The target is an ankyrin repeat domain-containing protein from Bacillaceae.

Target sequence: MDYLKLLRAENVSGLDEYLETHDVNEEINEQSLLYWAVYENNFAFTQRLIHHGVNINKKDKLGRTALHIACYFGFYDIAELLLQHHAIADDTCFERASKGWDGHYQSEVIDLLREYVQ

Starting minibinder sequence: MSPAEERELEREEGLNKLWRRYSLPELIEKLIEALQKYIDAIANGKSEREINDALQDAAFYLQLVIRAIEEQ

Structure prediction before any mutation:
Amino acid sequence: MDYLKLLRAENVSGLDEYLETHDVNEEINEQSLLYWAVYENNFAFTQRLIHHGVNINKKDKLGRTALHIACYFGFYDIAELLLQHHAIADDTCFERASKGWDGHYQSEVIDLLREYVQ
Amino acid sequence: MSPAEERELEREEGLNKLWRRYSLPELIEKLIEALQKYIDAIANGKSEREINDALQDAAFYLQLVIRAIEEQ
């Protein structure tokens, strides 16, 4: 069973089945399952991976977390979900949101981040 | 569409449906612009982060183009 095909098809029940025999923290093409779910803006997969105990704060080779990716692309509902499950809101999150994809200033995500910074 | 309405629509549709908001020519134009920004970032000696952001944008728009073509 191919995770990226499940992700693209939005097949959540297939994801549960996949995770019966695969580590939730495994990597595909050098990126975590969580990275792929967030990059695809797939809320349901992100939520399900979190419920299966994925490492929310895992960094990729460039030092990026799933929350950094969500901030950059302005994926508010995913950013909120990650924050609710203890993703770390650091200065890099604000920097990614401020200079987001295609030069966008992700104002809604910045406001969200302010609620979680201690 | 307001930002709040946009967020709600994205959540309701699930997986990344952003490609549906643009015509294929618009997506191709965005891909070309992103590639040009990537090339310019390298040529102008931008930071590693700026270069990676431009590449990430180009890869993102390429995925949107591919999905739009596959849905034709």

All structures and binding effects described here are computed, not measured.

## Mutant 1: R11Y/D53Y

Tyrosines replace the binder's R11 in helix 1 and D53 in helix 3. Neither has known contacts, because the starting design cannot be placed reliably on the target. Relative to this first reference, R11Y/D53Y is predicted to make a poorer binder. The placement stays uncertain, so contacts offer no explanation.

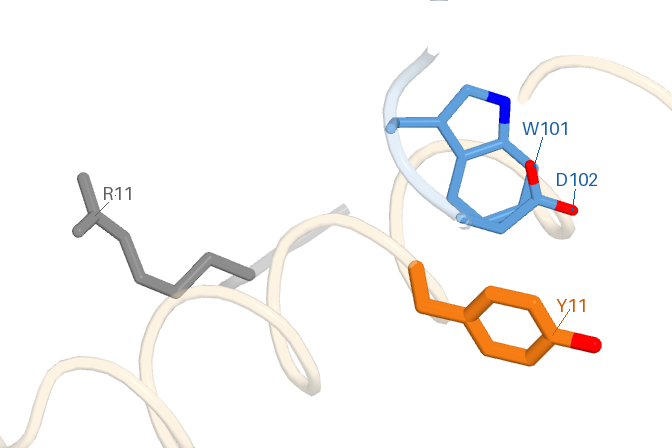
R11Y near target W101 and D102, with the old binder laid onto the new pose, the old side chain gray, the new one orange and target residues blue. Only one of the repeated predictions is pictured each time, with dashes for its possible hydrogen bonds; the discussion ignores those that don't recur across predictions.

## Mutant 2: D57I

D57I swaps an acid in binder helix 3, with no established partner, for a branched hydrophobic residue. By the model's reckoning, this mutant binds more weakly than the reference. Again no dependable complex emerges to show why.

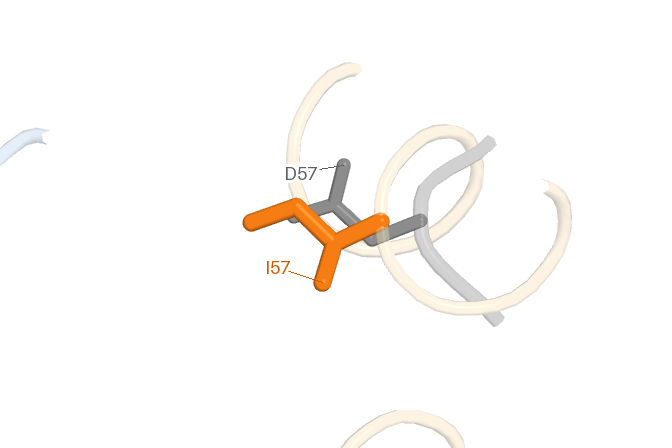
D57I, with the old binder laid onto the new pose and no target residue close enough to draw.

## Mutant 3: A59D

A59D adds a negative charge to helix 3, where the alanine has no assignable contacts. With it in place, the binder is predicted to outperform the reference. A credible pose now appears, with D59 just reaching target Y35 and R64. Attraction to the arginine may help orient the helix. This mutant becomes the reference.

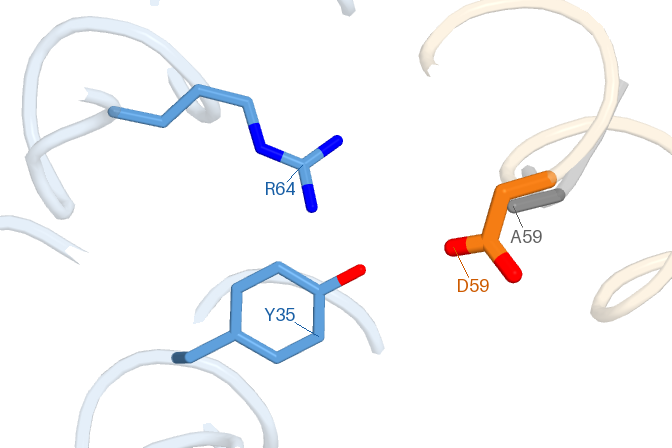
A59D with target Y35 and R64, the old binder laid onto the new pose.

## Mutant 4: W19L

The binder's W19, in the loop after helix 1, rests against target E40. The computation places W19L far below the reference. The binder no longer settles into a reliable position, suggesting that the broad indole ring supports the interface or the loop's shape in a way leucine cannot.

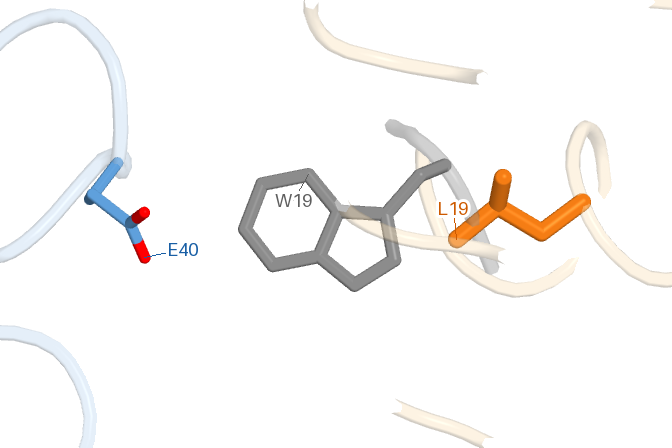
W19L with target E40, the mutant laid onto the earlier design's pose.

## Mutant 5: L18P

Next door in the loop, binder L18 lies against an aromatic patch formed by target F73, F75 and W101. The predicted outcome of L18P is an improvement.

Proline keeps the same partners. Binder R21 gains contact with target W101 and binder Y22 hydrogen-bonds to target D102, while binder K30 and D57 leave target W101 and Y72, respectively. Proline restricts the backbone, so it may hold the loop in a suitable shape while still offering a nonpolar surface. L18P is carried forward.

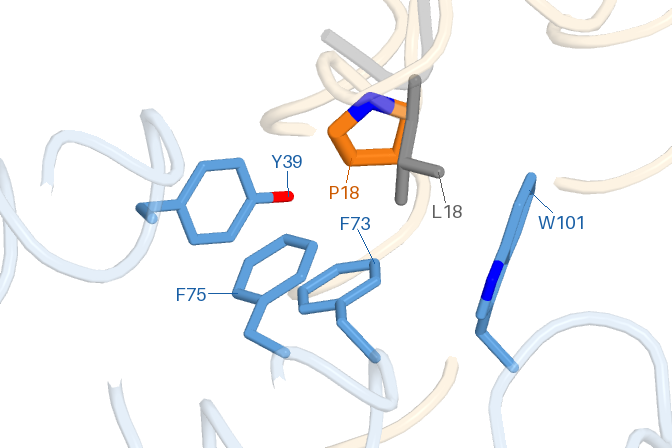
L18P with target Y39, F73, F75 and W101.

## Mutant 6: D59V

In the current reference, binder D59 sits against target L62 and forms a salt bridge with target R64. Relative to that design, D59V makes a much poorer binder in the prediction. Valine only grazes these residues, and binder L55 also loses target L62. Removing the arginine's charge partner is the likely cost.

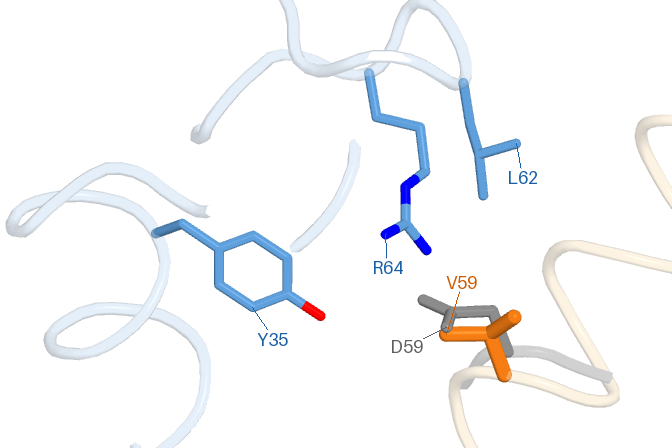
D59V with target Y35, L62 and R64.

## Mutant 7: D59W

Tryptophan now replaces the same aspartate beside target L62 and R64. By the model's reckoning, D59W is a far weaker binder than the reference. The ring lies against both residues but cannot form the salt bridge. Binder L55 loses target L62, and binder K17 its pairing with target E10. Bulk apparently does not substitute for charge here.

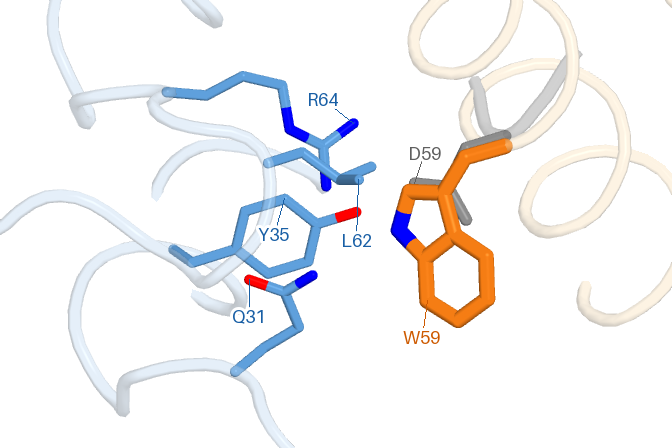
D59W with target Q31, Y35, L62 and R64.

## Mutant 8: F60D

Binder F60, in helix 3, nestles among target Y39, R64, I69, Y72 and F73, and its backbone hydrogen-bonds to Y39. With F60D in place, the binder is predicted to roughly match the reference.

The aspartate hydrogen-bonds to target Y39, pairs with R64 and R96, and still touches Y72 and F73. Binder D57 gains a salt bridge to target K99, but binder R21, L64 and R67 lose contacts. This site mixes aromatic and basic residues, so charge pairing plausibly offsets lost packing. The reference keeps F60.

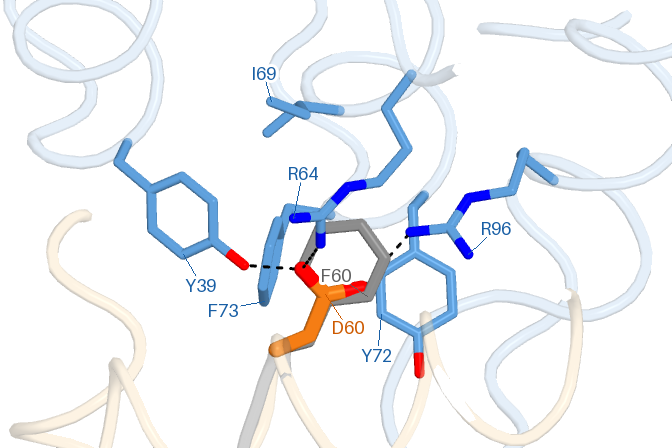
F60D with target Y39, R64, I69, Y72, F73 and R96.

## Mutant 9: N16D/F60I

Binder N16, in the loop, hydrogen-bonds through its backbone to target N41, while F60 occupies the aromatic and basic site just described. The computation places N16D/F60I above the reference.

D16 keeps the backbone bond. I60 touches a smaller area, at target Y72 and F73, and binder Q63 gains a hydrogen bond to target Y35. A compact side chain may let the helix seat better, but the mutations' contributions cannot be separated. Both are carried forward.

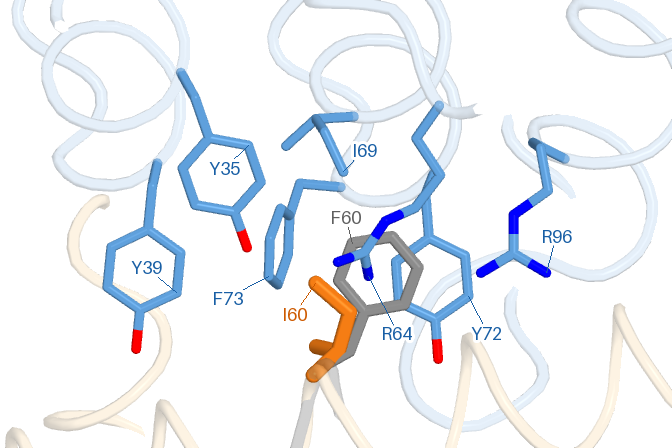
F60I with target Y35, Y39, R64, I69, Y72, F73 and R96.

## Mutant 10: Y22H/L64A

Binder Y22, in the loop, touches target W101 and hydrogen-bonds to D102. Binder L64, in helix 3, contacts target Y39, F73 and W101, with a backbone hydrogen bond to Y39. The predicted outcome of Y22H/L64A is a gain in binding.

H22 preserves the W101 contact and the D102 bond, and A64 keeps W101 and the backbone bond. Binder L27 now reaches target W101 and binder D57 pairs with target K99, although binder Q63 loses its bonds to target Y35 and Y39. Smaller side chains may allow a closer fit around W101, though neither mutation can be credited alone. Both enter the reference.

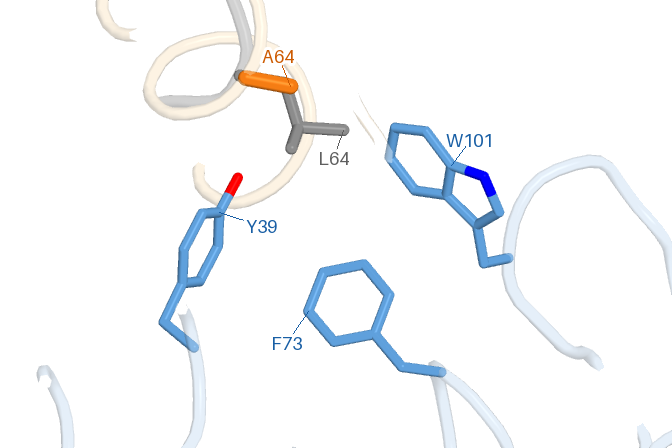
L64A with target Y39, F73 and W101.

## Mutant 11: R7G/A64K

Binder R7, in helix 1, leans on target Y76 and forms salt bridges with D77 and E108. Binder A64 sits by target Y39 and W101. Relative to the reference, R7G/A64K is predicted to make a far poorer binder. The pose becomes unreliable. Glycine may loosen the helix, lysine may force a long, charged chain among aromatic rings, or both.

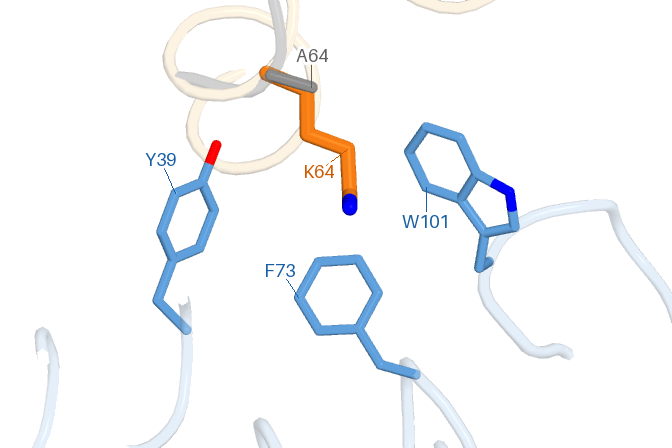
A64K with target Y39, F73 and W101.

## Mutant 12: D16S/D53A

Binder D16 bonds through its backbone to target N41, and binder D53 only brushes target R96 and K99. By the model's reckoning, D16S/D53A binds about as well as the reference.

Serine keeps the backbone bond, and alanine remains at the fringe of target R96. Binder K17 gains a salt bridge to target E40, while binder H22 loses its bond to target D102 and binder D57 lets go of target K99. Neither replaced acid seems essential, and the reference is unchanged.

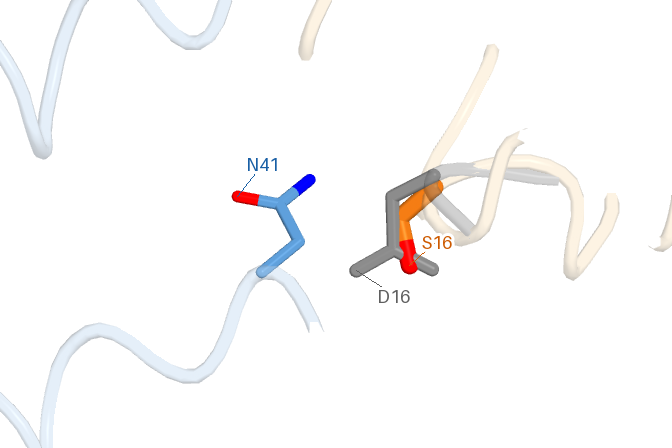
D16S with target N41.

## Mutant 13: A64S

The binder's A64 touches target W101 and bonds through its backbone to Y39. With A64S in place, the binder is predicted to underperform the reference.

Serine adds a side-chain hydrogen bond to target Y39 but loses W101, and a backbone bond to Y39 shifts from binder I60 to Q63. The new polar bond probably does not repay the lost nonpolar contact and the cost of stripping water from a hydroxyl.

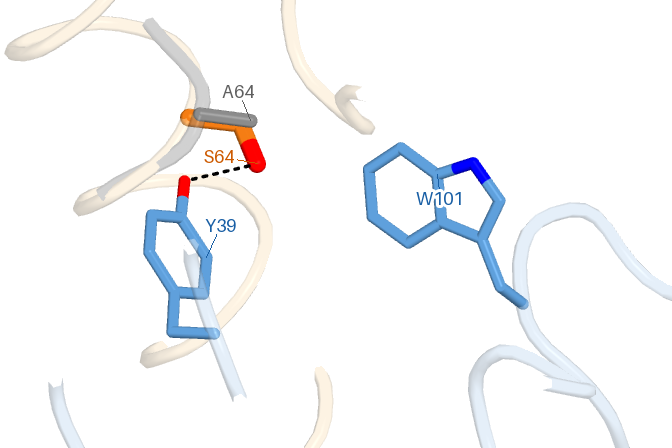
A64S with target Y39 and W101.

## Mutant 14: P18F/D53E

Binder P18 fits against target F73, F75 and W101, while binder D53 lies at the edge of target R96 and K99. The computation places P18F/D53E below the reference.

E53 stays peripheral, and F18 misses target F75. Binder D59 and I60 gain contacts with target Y35 and Y39, but binder H22, L27 and D57 lose interactions with target D102, W101 and Y72, respectively. Giving up proline's rigidity is a plausible cause, though the pair does not isolate it.

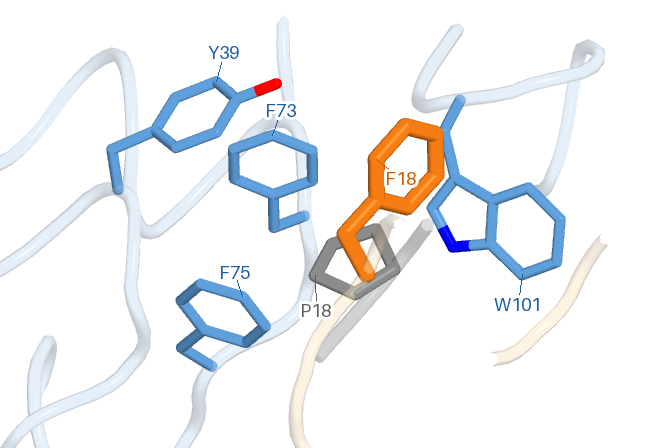
P18F with target Y39, F73, F75 and W101.

## Mutant 15: R7D

R7D reverses the charge of the binder residue that meets target Y76, D77 and E108. The predicted outcome is essentially no change, and R7 stays.

D7 finds no lasting partner, binder P3 leaves target E108, and binder H22 loses its bond to target D102. The arginine's salt bridges thus seem to add little. This points toward A64K as the problem in mutant 11, although glycine could have its own cost.

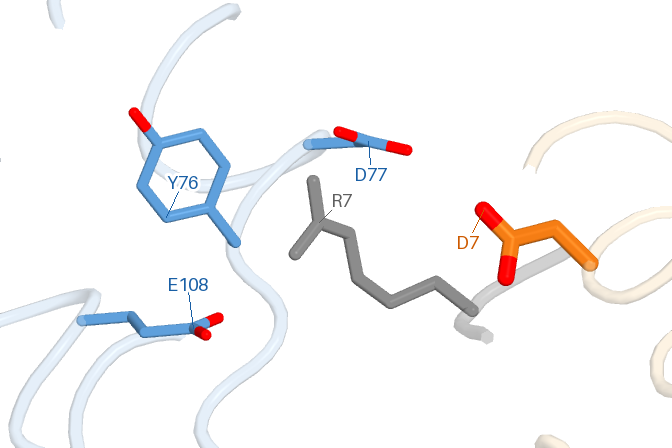
R7D with target Y76, D77 and E108.

## Mutant 16: L55W/D57Q

In helix 3, binder L55 touches target L62. Binder D57 hydrogen-bonds to target Y72 and forms salt bridges with R96 and K99. Relative to the reference, L55W/D57Q makes a much poorer binder in the model.

W55 still meets target L62, but Q57 only skims Y72 and has no salt bridges. Binder N52 and D59 also lose their hold on target L62. Lost charge pairing and crowding by tryptophan could both contribute.

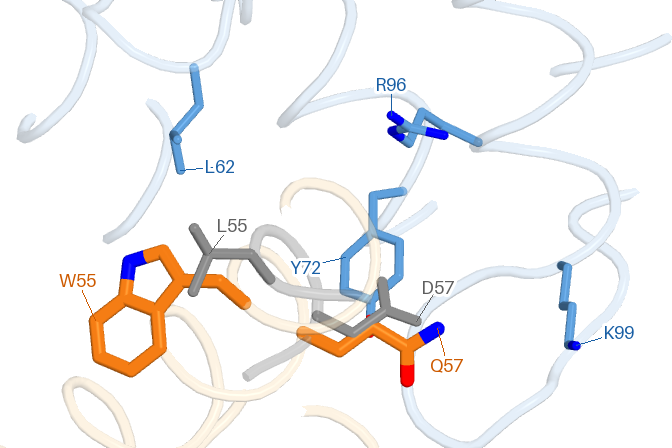
L55W/D57Q with target L62, Y72, R96 and K99.

## Mutant 17: D57R

Arginine alone now replaces the binder aspartate that engages target Y72, R96 and K99. By the model's reckoning, D57R is a weaker binder than the reference. R57 touches target Y72 and hydrogen-bonds to the backbone of K99, but brings positive charge close to R96. Repulsion in place of salt bridges likely explains the loss.

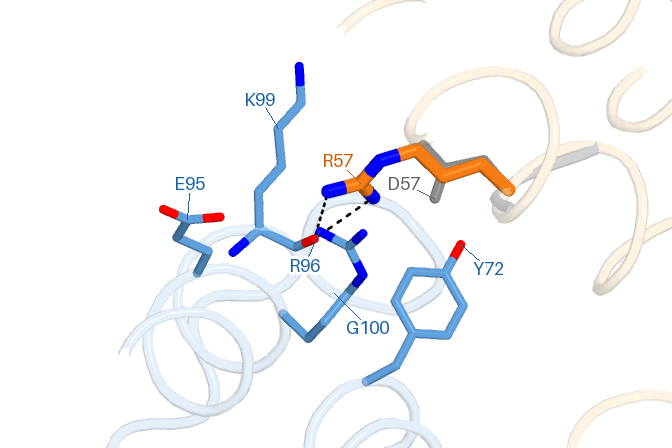
D57R with target Y72, E95, R96, K99 and G100.

## Mutant 18: D16Q/D59E

Binder D16 has its backbone bond to target N41, and binder D59 contacts target L62 and pairs with R64. With D16Q/D59E in place, the binder is predicted to underperform the reference.

Q16 keeps the backbone bond. E59 retains the salt bridge and hydrogen-bonds to target Y35, but leaves L62. Binder K17 gains a pairing with target E40, and binder H22 loses its bond to target D102. Acid length may matter at position 59, though D16Q could share the blame.

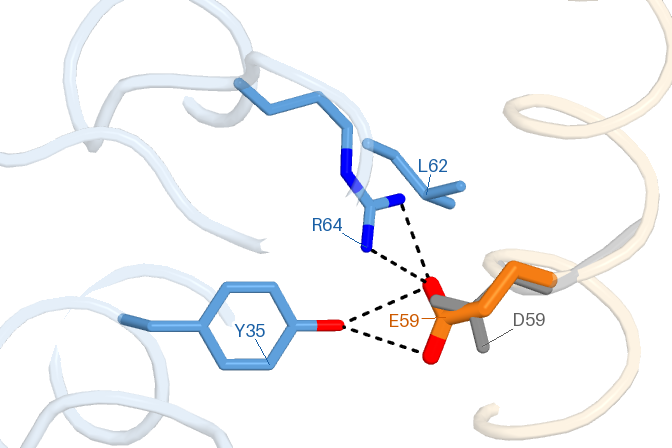
D59E with target Y35, L62 and R64.

## Mutant 19: L27N/A64L

Binder L27, in helix 2, and A64 both touch target W101. The computation places L27N/A64L below the reference.

N27 makes no stable contact, while L64 reaches target Y39, F73 and W101. Binder R21 and Q63 gain interactions, but binder I60 loses target W101 and binder D57 sits less closely against target Y72 and K99. Leucine may wedge the helix away, or asparagine may be too polar for this spot.

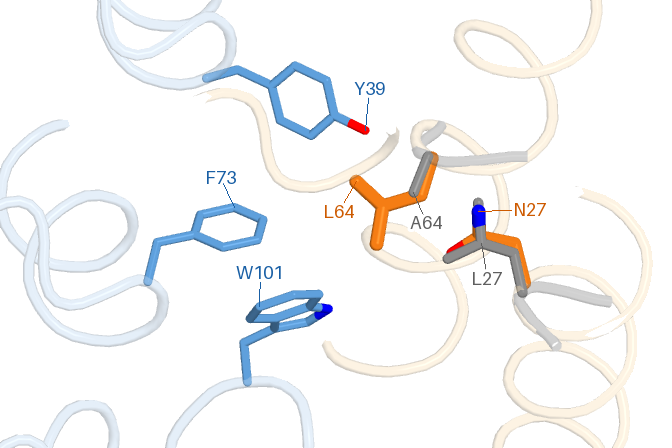
L27N/A64L with target Y39, F73 and W101.

## What the predictions favor

The best design is mutant 10, carrying N16D/L18P/Y22H/A59D/F60I/L64A. It is predicted to bind far better than the start, with a well-defined interface.

Final sequence: MSPAEERELEREEGLDKPWRRHSLPELIEKLIEALQKYIDAIANGKSEREINDALQDADIYLQAVIRAIEEQ

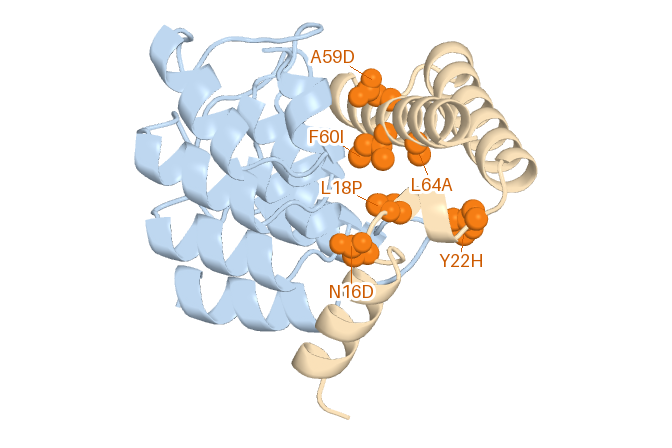
The final complex, with the target pale blue, the binder pale orange and side chains that differ from the start as orange spheres.

The predictions favor acids in binder helix 3 facing the target's basic residues: D59 for target R64, and D57 for target R96 and K99. Avoid hydrophobic replacements at 59 and positive charge at 57. Even glutamate at 59 loses ground, though it appears only in a double mutant.

Around target Y39, Y72, F73, F75 and W101, the model prefers compact nonpolar side chains, as in the combination of binder P18, L27, I60 and A64. Position 60 also tolerates aspartate, whereas every mutant that replaces A64 with something polar or larger fares worse. In the binder's loop, keep the large ring of W19 against target Y39 and E40. H22 suits target W101, although its hydrogen bond to D102 appears dispensable.

Binder positions 7, 16 and 53 accept some substitutions with little predicted effect. Added bulk or an extra hydrogen bond is no guarantee of better predicted binding, especially when neighboring contacts are lost in exchange.